Engineer: The target is a Clp1 N-terminal beta-sandwich domain-containing protein from Brachionus, possibly just one domain of it.

Target sequence: MQEFTLEPLTELRIETSVKCTLQLKSGFAEIFGTELSKNKDYTFPNGGKFAAFTWHGCTITISFLKKKII

Starting nanobody, numbered sequentially: QVQLVESGGGLVQAGGSLRLSCAASGRTDSIIRLGWFRQAPGKEREIVGAIRWSSGKTYYADSVRGRVTISRDYAQNTVYLQMNSLKPEDTAVYYCAAPYMERVSSRGVKVSKLYWGQGTQVTVSS

In silico complex, binder last:
């Protein structure tokens, strides 16, 4: 799990090769113009390209799912 | 590769108005957003407002909402901050900022950072 603190007017851009889960921990952020809810899991498949943008600043966590499937 | 120069600061009486300018030069075709920030003595820098270059969508901080307007002059690559009904607590150095992308992780994660101008002093007397 990685935590990112974004300054106002900045974004976190993600192009993932593995499934990932994003949470907004504090502040405000949007993805494709849709505002995120705090502490809600947003899951993205591998090959996904997206950006979380913040007008006001925020803290976001990202977890990459790297489980061996046997 | 983007240079930002603020101007228009000065001394103004409380209740007055002032317009700040931010002129952008260099790789201005890469500008997607411009923001105004301020830093009062002994305080952390805070956002005042911002504009998305393509759409004109604006954002204003609660502390200045209703008293400021951000606009752009596309031909001159300039963004303005019009401030009205100024208060002594608006006294600060005002900075213009623009985002750029920087790689921060090998996992395909990038975070934008801000280019900053030099700042312009605004002083509001009572």
């Amino acid at each position: 799990m990685q935590e990112f603190t974004l300054e106002p007017l900045t974004e976190l851009r993600i192009e993932t090769s593995v499934k990932c889960t994003l949470q907004l921990k504090s502040g405000f952020a949007e993805i494709f113009g849709t505002e995120l809810s705090k502490n809600k899991d947003y899951t993205f498949p591998n090959g996904g390209k997206f950006a979380a943008f913040t007008w006001h600043g925020c803290t976001i966590t990202i977890s990459f799912l790297k489980k061996k499937i046997i | 590769q983007v240079q930002l120069v603020e101007s228009g600061g000065g001394l103004v009486q409380a209740g007055g108005s002032l317009r700040l300018s931010c002129a952008a030069s260099g790789r201005t075709d890469s500008i997607i957003r411009l923001g105004w920030f301020r830093q009062a003595p002994g305080k952390e820098r805070e956002i005042v407002g911002a504009i998305r270059w393509s759409s004109g969508k604006t954002y204003y901080a609660d502390s200045v909402r209703g008293r400021v307007t951000i606009s752009r002059d596309y031909a001159q690559n300039t963004v303005y901050l019009q401030m009205n009904s100024l208060k002594p607590e608006d006294t600060a150095v005002y900075y213009c900022a623009a985002p750029y992308m920087e790689r921060v992780s090998s996992r395909g994660v990038k975070v934008s950072k801000l280019y900053w101008g030099q700042g312009t002093q605004v002083t509001v007397s009572s």

Analyst: Every structure and binding outcome here is computed, with nothing measured.

Engineer: What happens with tyrosine in place of Arg33 in the binder's CDR1 and glycine in place of Tyr59 in CDR2?

Analyst: The pair is predicted to be damaging. In the reference, our best design so far, Arg33 forms a salt bridge with target Glu11 and rests against Leu9 and Phe53, while Tyr59 touches target Trp55 and hydrogen-bonds to His56. The variant removes both a charge and a ring and cannot be placed reliably, so neither replacement can be singled out.

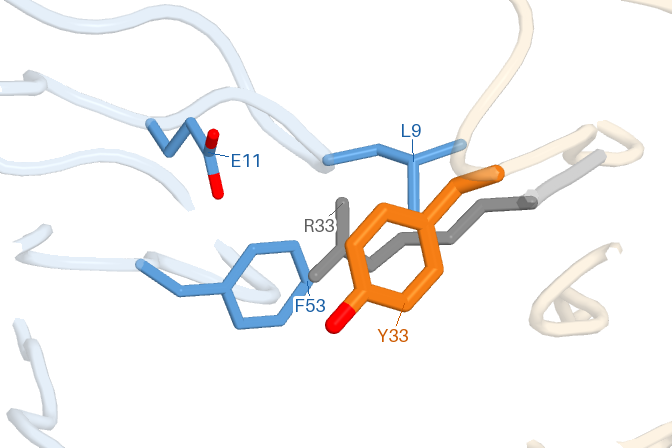
Tyrosine (orange) in place of Arg33 (gray), with target Leu9, Glu11 and Phe53 (blue). Only one of the repeated predictions is pictured each time, with dashes for its possible hydrogen bonds; the description keeps to bonds found in a majority of the models.

Engineer: And valine in place of Tyr59, with asparagine in place of Val111 in CDR3?

Analyst: Predicted affinity falls. Val111 normally sits against target Phe4 and Leu6, and a polar amide may suit those hydrophobic neighbors poorly. But Tyr59 changes too, and there is no dependable pose to inspect.

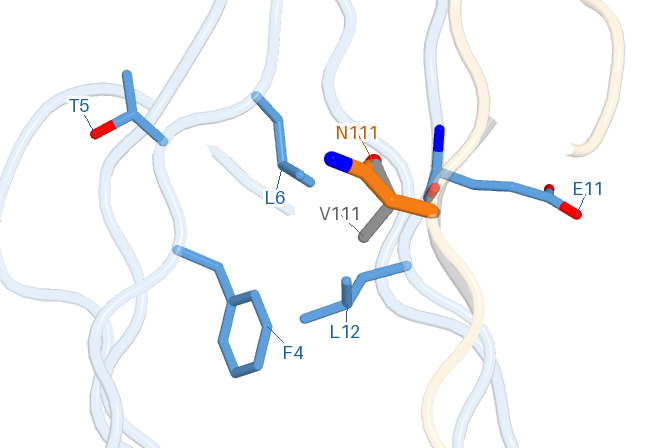
Asparagine in place of Val111, with target Phe4, Leu6 and Leu12.

Engineer: What about aspartate in place of Arg52 in CDR2?

Analyst: That is predicted to be tolerated, with no real gain. Arginine pairs with target Glu30 and leans on Trp55, whereas aspartate makes no lasting contact. The salt bridge seems dispensable, though binder Arg107 also leaves the like-charged target Lys66, which might compensate.

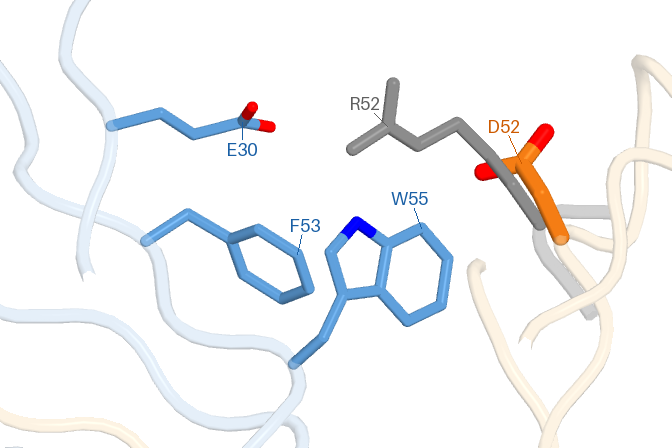
Aspartate in place of Arg52, with target Glu30, Phe53 and Trp55.

Engineer: Suppose we take aspartate in place of Arg33 and threonine in place of Ser112 in CDR3.

Analyst: This variant is less likely to bind, by the model. Thr112 keeps serine's hydrogen bonds to the backbone of target Glu11. Asp33 still touches target Leu9 but loses Phe53 and the Glu11 salt bridge, and the binder's Arg52 and Met101 lose contacts too. Putting an acid near Glu11 is a plausible cause, though it is not isolated.

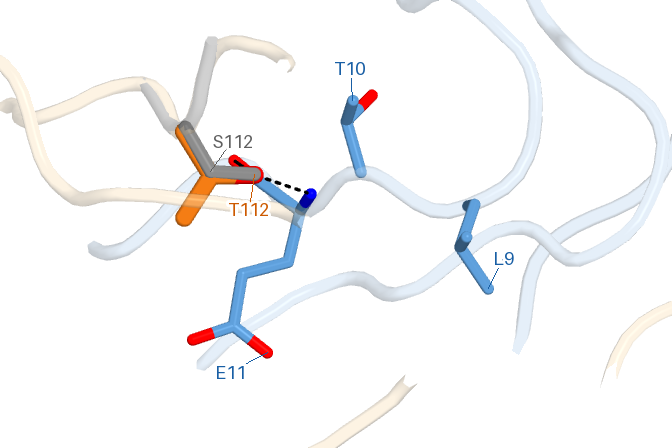
Threonine in place of Ser112, with target Leu9, Thr10 and Glu11.

Engineer: How does glycine in place of Arg107 in CDR3 fare?

Analyst: Predicted affinity holds steady. Arginine lies against target Phe64 but close to the positive Lys66, while glycine only grazes Glu15. Lost packing and relieved repulsion may cancel.

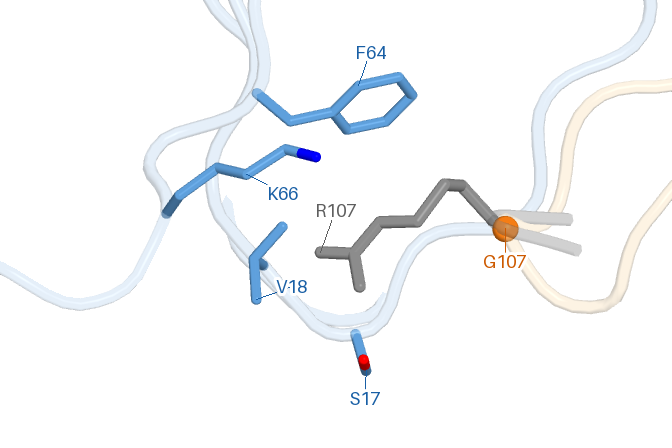
Glycine in place of Arg107, with target Phe64 and Lys66.

Engineer: Next, valine in place of Ile51 in CDR2 and isoleucine in place of Leu114 in CDR3?

Analyst: Together they are predicted to be severely damaging. Ile51 only brushes target Trp55, whereas Leu114 fits against Leu9 and Thr10. Branching closer to the backbone could spoil that fit, but with two replacements and no trustworthy pose, this is conjecture.

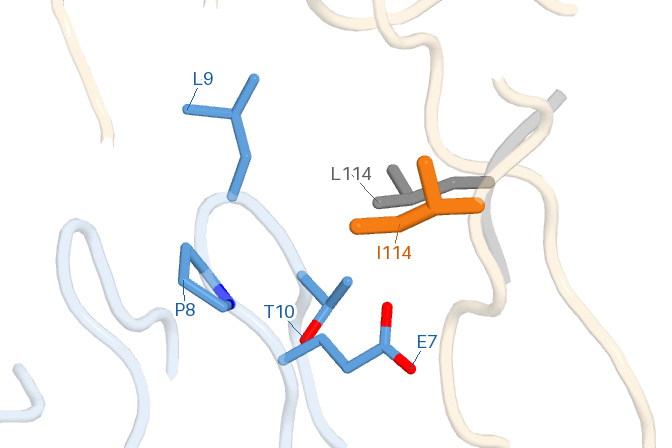
Isoleucine in place of Leu114, with target Glu7, Pro8, Leu9 and Thr10.

Engineer: And arginine in place of Ala50 in CDR2, plus threonine in place of Val104 in CDR3?

Analyst: By the model, binding becomes less likely. Ala50 sits against target Trp55, where a long, charged side chain may not fit, and Val104 just skims target Phe4. No convincing pose emerges, so either replacement could be responsible.

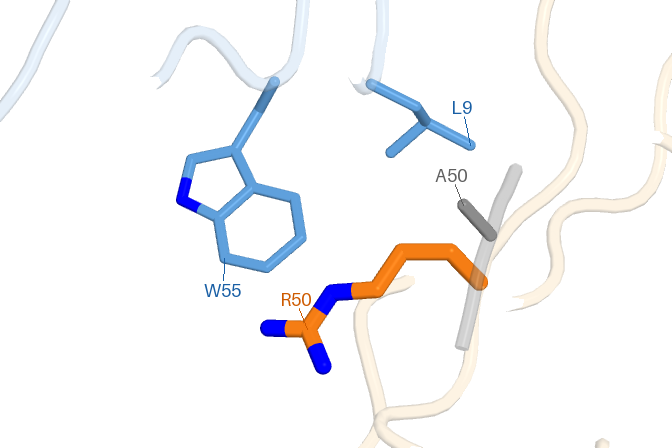
Arginine in place of Ala50, with target Leu9 and Trp55.

Engineer: What does glutamine in place of Tyr59 do alone?

Analyst: It is predicted to be advantageous, and this variant becomes the reference. Glutamine keeps the contact with target Trp55 and gives up His56. The binder's framework residue Ile47 shifts from target Pro8 to Leu9 and Trp55, and its Val111 gains Leu12, while the Arg33 and Arg52 salt bridges disappear. The slimmer side chain may allow better hydrophobic seating, worth more than those charge pairs.

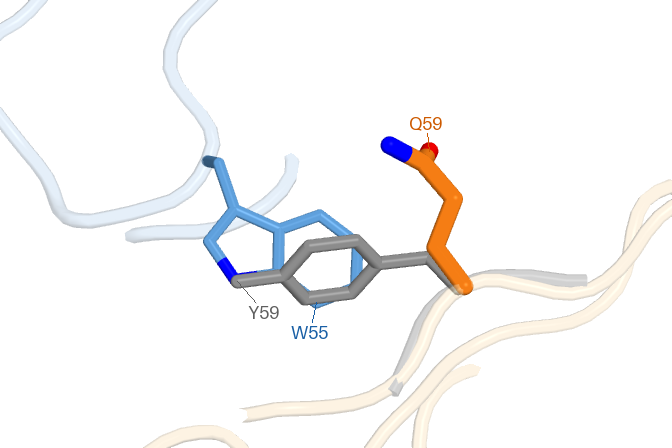
Glutamine in place of Tyr59, with target Trp55 and the old binder laid onto the new pose.

Engineer: From there, valine in place of Ile32 in CDR1 and leucine in place of Lys110 in CDR3?

Analyst: Predicted affinity rises, and both carry forward into the reference. Position 32 has no sustained target contact either way. Leu110 keeps the backbone hydrogen bond to target Arg13 and adds packing against Glu15. Removing a positive charge beside Arg13 may help, though Val32 could contribute indirectly.

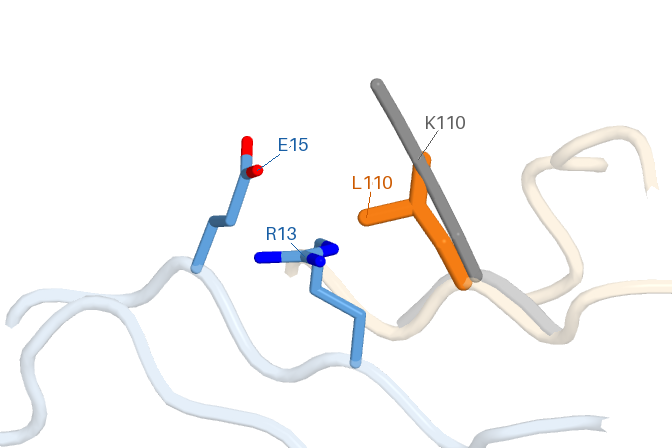
Leucine in place of Lys110, with target Arg13 and Glu15.

Engineer: Now tyrosine in place of Leu110 and glycine in place of Ser112?

Analyst: The variant is more likely to bind, by the model, and takes over as the reference. Tyr110 retains the backbone bond and lies against both target Arg13 and Glu15, whose long side chains can cradle a ring. Gly112 sheds serine's contact with target Thr10 and its side-chain hydrogen bond, but keeps the backbone pairing with Glu11. The ring offers the clearer explanation, although the two effects are not separated.

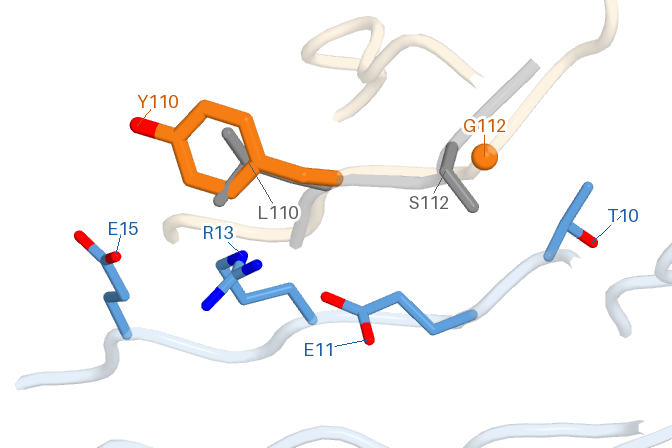
Tyrosine in place of Leu110 and glycine in place of Ser112, with target Thr10, Glu11, Arg13 and Glu15.

Engineer: What about valine in place of Pro99 in CDR3, with glutamate in place of Gly112?

Analyst: They are predicted to be tolerated, leaving the reference unchanged. Val99 meets target Leu9 more fully than proline does. Glu112 adds packing on target Thr10 and Glu11 and a hydrogen bond to the latter's backbone, but brings like charges together. Binder Ala50 also loses target Trp55, so gains and costs may balance.

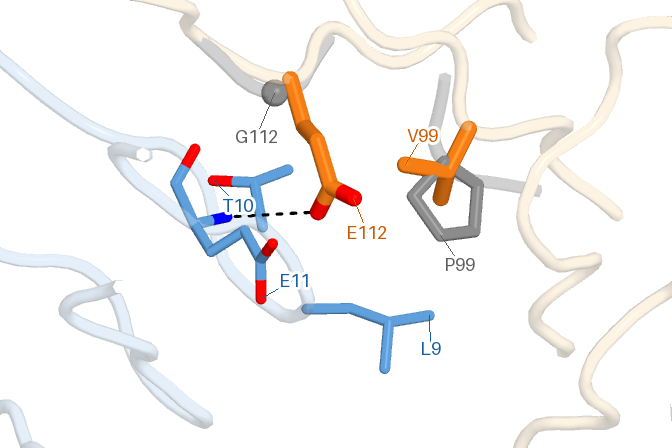
Glutamate in place of Gly112 and valine in place of Pro99, with target Leu9, Thr10 and Glu11.

Engineer: And serine in place of Ala50?

Analyst: Binding is about equally likely, by the model. Both residues touch target Leu9 and Trp55, and serine is presumably small enough to fit the same space.

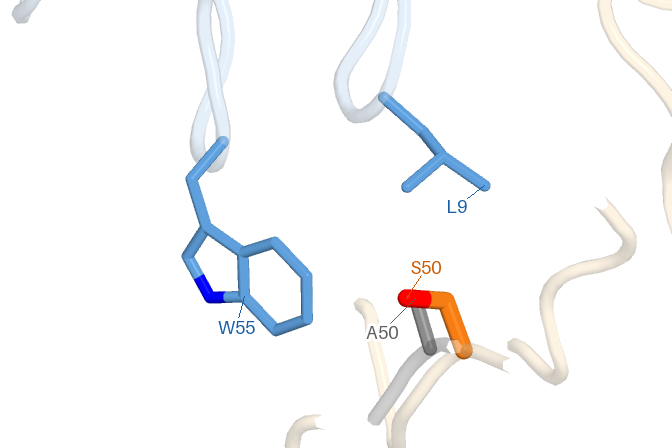
Serine in place of Ala50, with target Leu9 and Trp55.

Engineer: How about phenylalanine in place of Leu114?

Analyst: Predicted affinity falls sharply. Leucine contacts target Glu7 and Thr10 in the current reference, and the ring adds Pro8 and Leu9. Elsewhere, binder Arg33 loses target Leu9, and binder Val111 trades Phe4 for Leu6. The extra bulk may push the binder out of its seat, so touching more residues need not help.

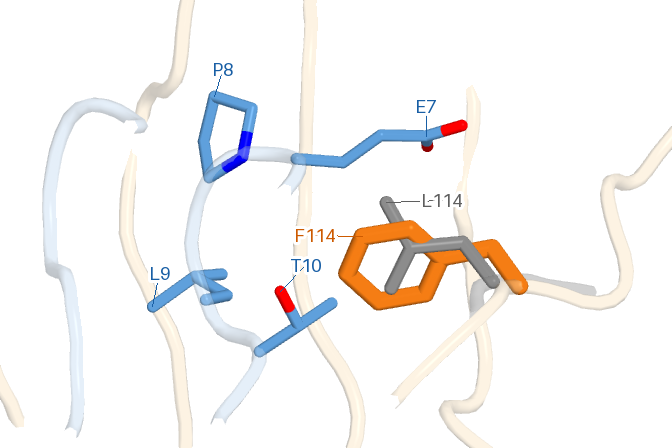
Phenylalanine in place of Leu114, with target Glu7, Pro8, Leu9 and Thr10.

Engineer: And phenylalanine in place of Gly108 in CDR3?

Analyst: That replacement is predicted to be damaging. The backbone bond to target Glu15 survives, and the ring reaches Glu15, Thr16 and Phe64, while binder Arg107 loses Phe64. The contacts alone do not explain the decline, though a large ring might strain the loop.

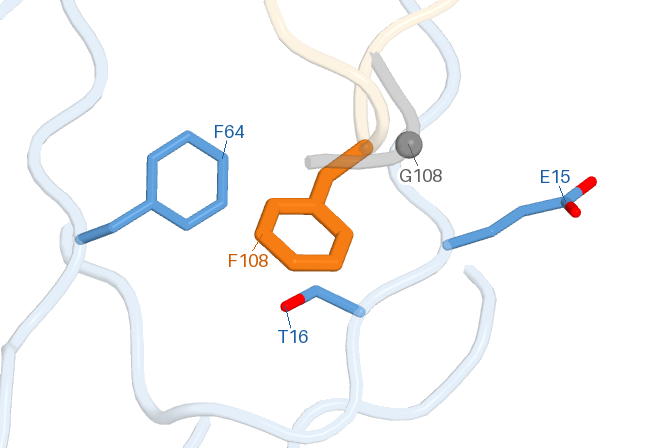
Phenylalanine in place of Gly108, with target Glu15, Thr16 and Phe64.

Engineer: What if it is threonine in place of Gly108, with valine in place of Pro99?

Analyst: Predicted affinity is essentially unchanged, so the reference stays. Thr108 keeps the backbone bond and nestles against target Glu15, and Val99 settles against target Leu9 and Thr10. Binder Arg33 and Ala50 lose Leu9 and Trp55 respectively. Position 108 apparently has room for a modest side chain, at least alongside Val99.

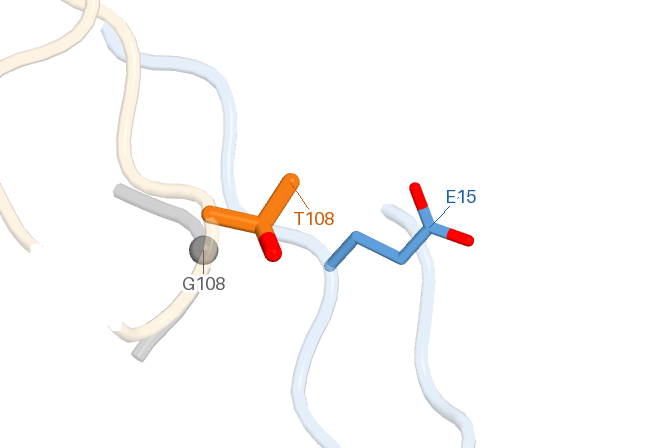
Threonine in place of Gly108, with target Glu15.

Engineer: What follows from glutamate in place of Leu34 in CDR1?

Analyst: It is predicted to be tolerated, without benefit. Either residue makes only glancing contact with target Leu9. That says little about folding, which a charge could disturb if it faces the nanobody's core.

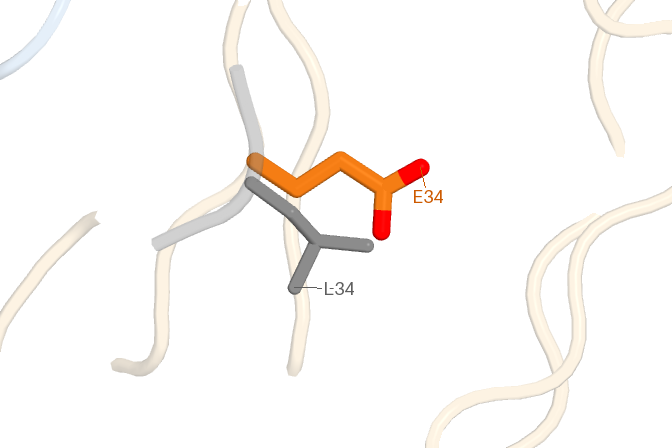
Glutamate in place of Leu34, with no target residue near enough to be drawn.

Engineer: And glutamine in place of Tyr110, with alanine in place of Gly112?

Analyst: The model makes this variant far less likely to bind. Both backbone bonds persist, but Gln110 lacks the ring's packing against target Arg13 and Glu15. Ala112 adds contact with target Thr10 and Glu11, while binder Met101 moves from Glu11 to Arg13. Since the larger glutamate is accommodated at 112 in another pairing, I suspect the missing ring, without being able to clear alanine.

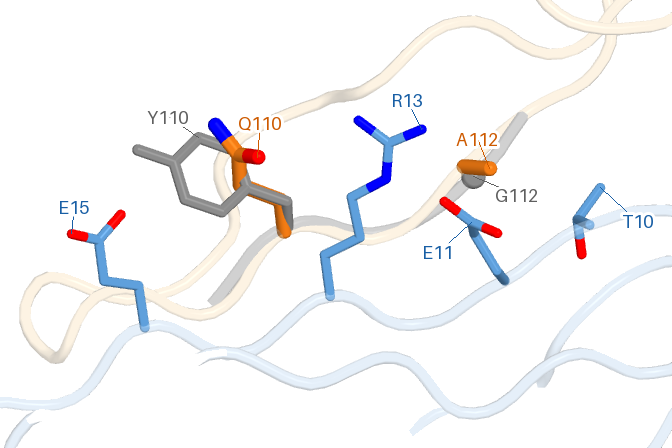
Glutamine in place of Tyr110 and alanine in place of Gly112, with target Thr10, Glu11, Arg13 and Glu15.

Engineer: What about threonine in place of Val109 in CDR3 and phenylalanine in place of Tyr110?

Analyst: Predicted affinity falls. Phe110 preserves tyrosine's contacts, while Thr109 keeps target Phe4 and Ile14 but loses Phe64. A hydroxyl probably suits that hydrophobic patch poorly, although removing tyrosine's own hydroxyl may also matter.

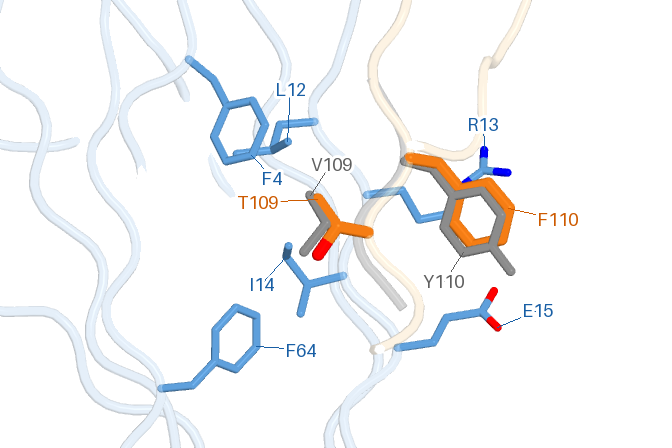
Threonine in place of Val109 and phenylalanine in place of Tyr110, with target Phe4, Arg13, Ile14, Glu15 and Phe64.

Engineer: Which design comes out best overall?

Analyst: The reference carrying Val32, Gln59, Tyr110 and Gly112. Its predicted affinity is far above the starting design's, with moderate confidence in the modelled interface.

Final sequence: QVQLVESGGGLVQAGGSLRLSCAASGRTDSIVRLGWFRQAPGKEREIVGAIRWSSGKTQYADSVRGRVTISRDYAQNTVYLQMNSLKPEDTAVYYCAAPYMERVSSRGVYVGKLYWGQGTQVTVSS

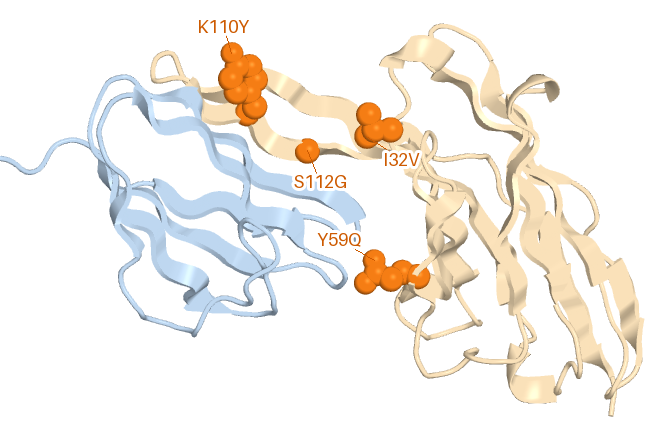
The final complex, with the target pale blue, the binder pale orange and side chains that differ from the start as orange spheres.

Engineer: So what does this target want from a binder?

Analyst: The predictions favor a CDR3 that runs along the target's strand, with the backbones of binder positions 108, 110 and 112 hydrogen-bonded to target Glu15, Arg13 and Glu11. They favor tyrosine at 110 across Arg13 and Glu15, and hydrophobic valines at 109 and 111 facing target Phe4, with Val109 also reaching Ile14 and Phe64. Leucine suits 114, beside target Glu7 and Thr10.

Around target Leu9 and Trp55, they favor the binder's hydrophobic Phe37 and Ile47, a small residue at 50 and glutamine at 59. The starting salt bridges appear dispensable.

They disfavor phenylalanine at 108 or 114. Less certainly, because these come from paired replacements, they argue against polar residues at 109 or 111, glutamine at 110, isoleucine at 114, arginine at 50 and aspartate at 33.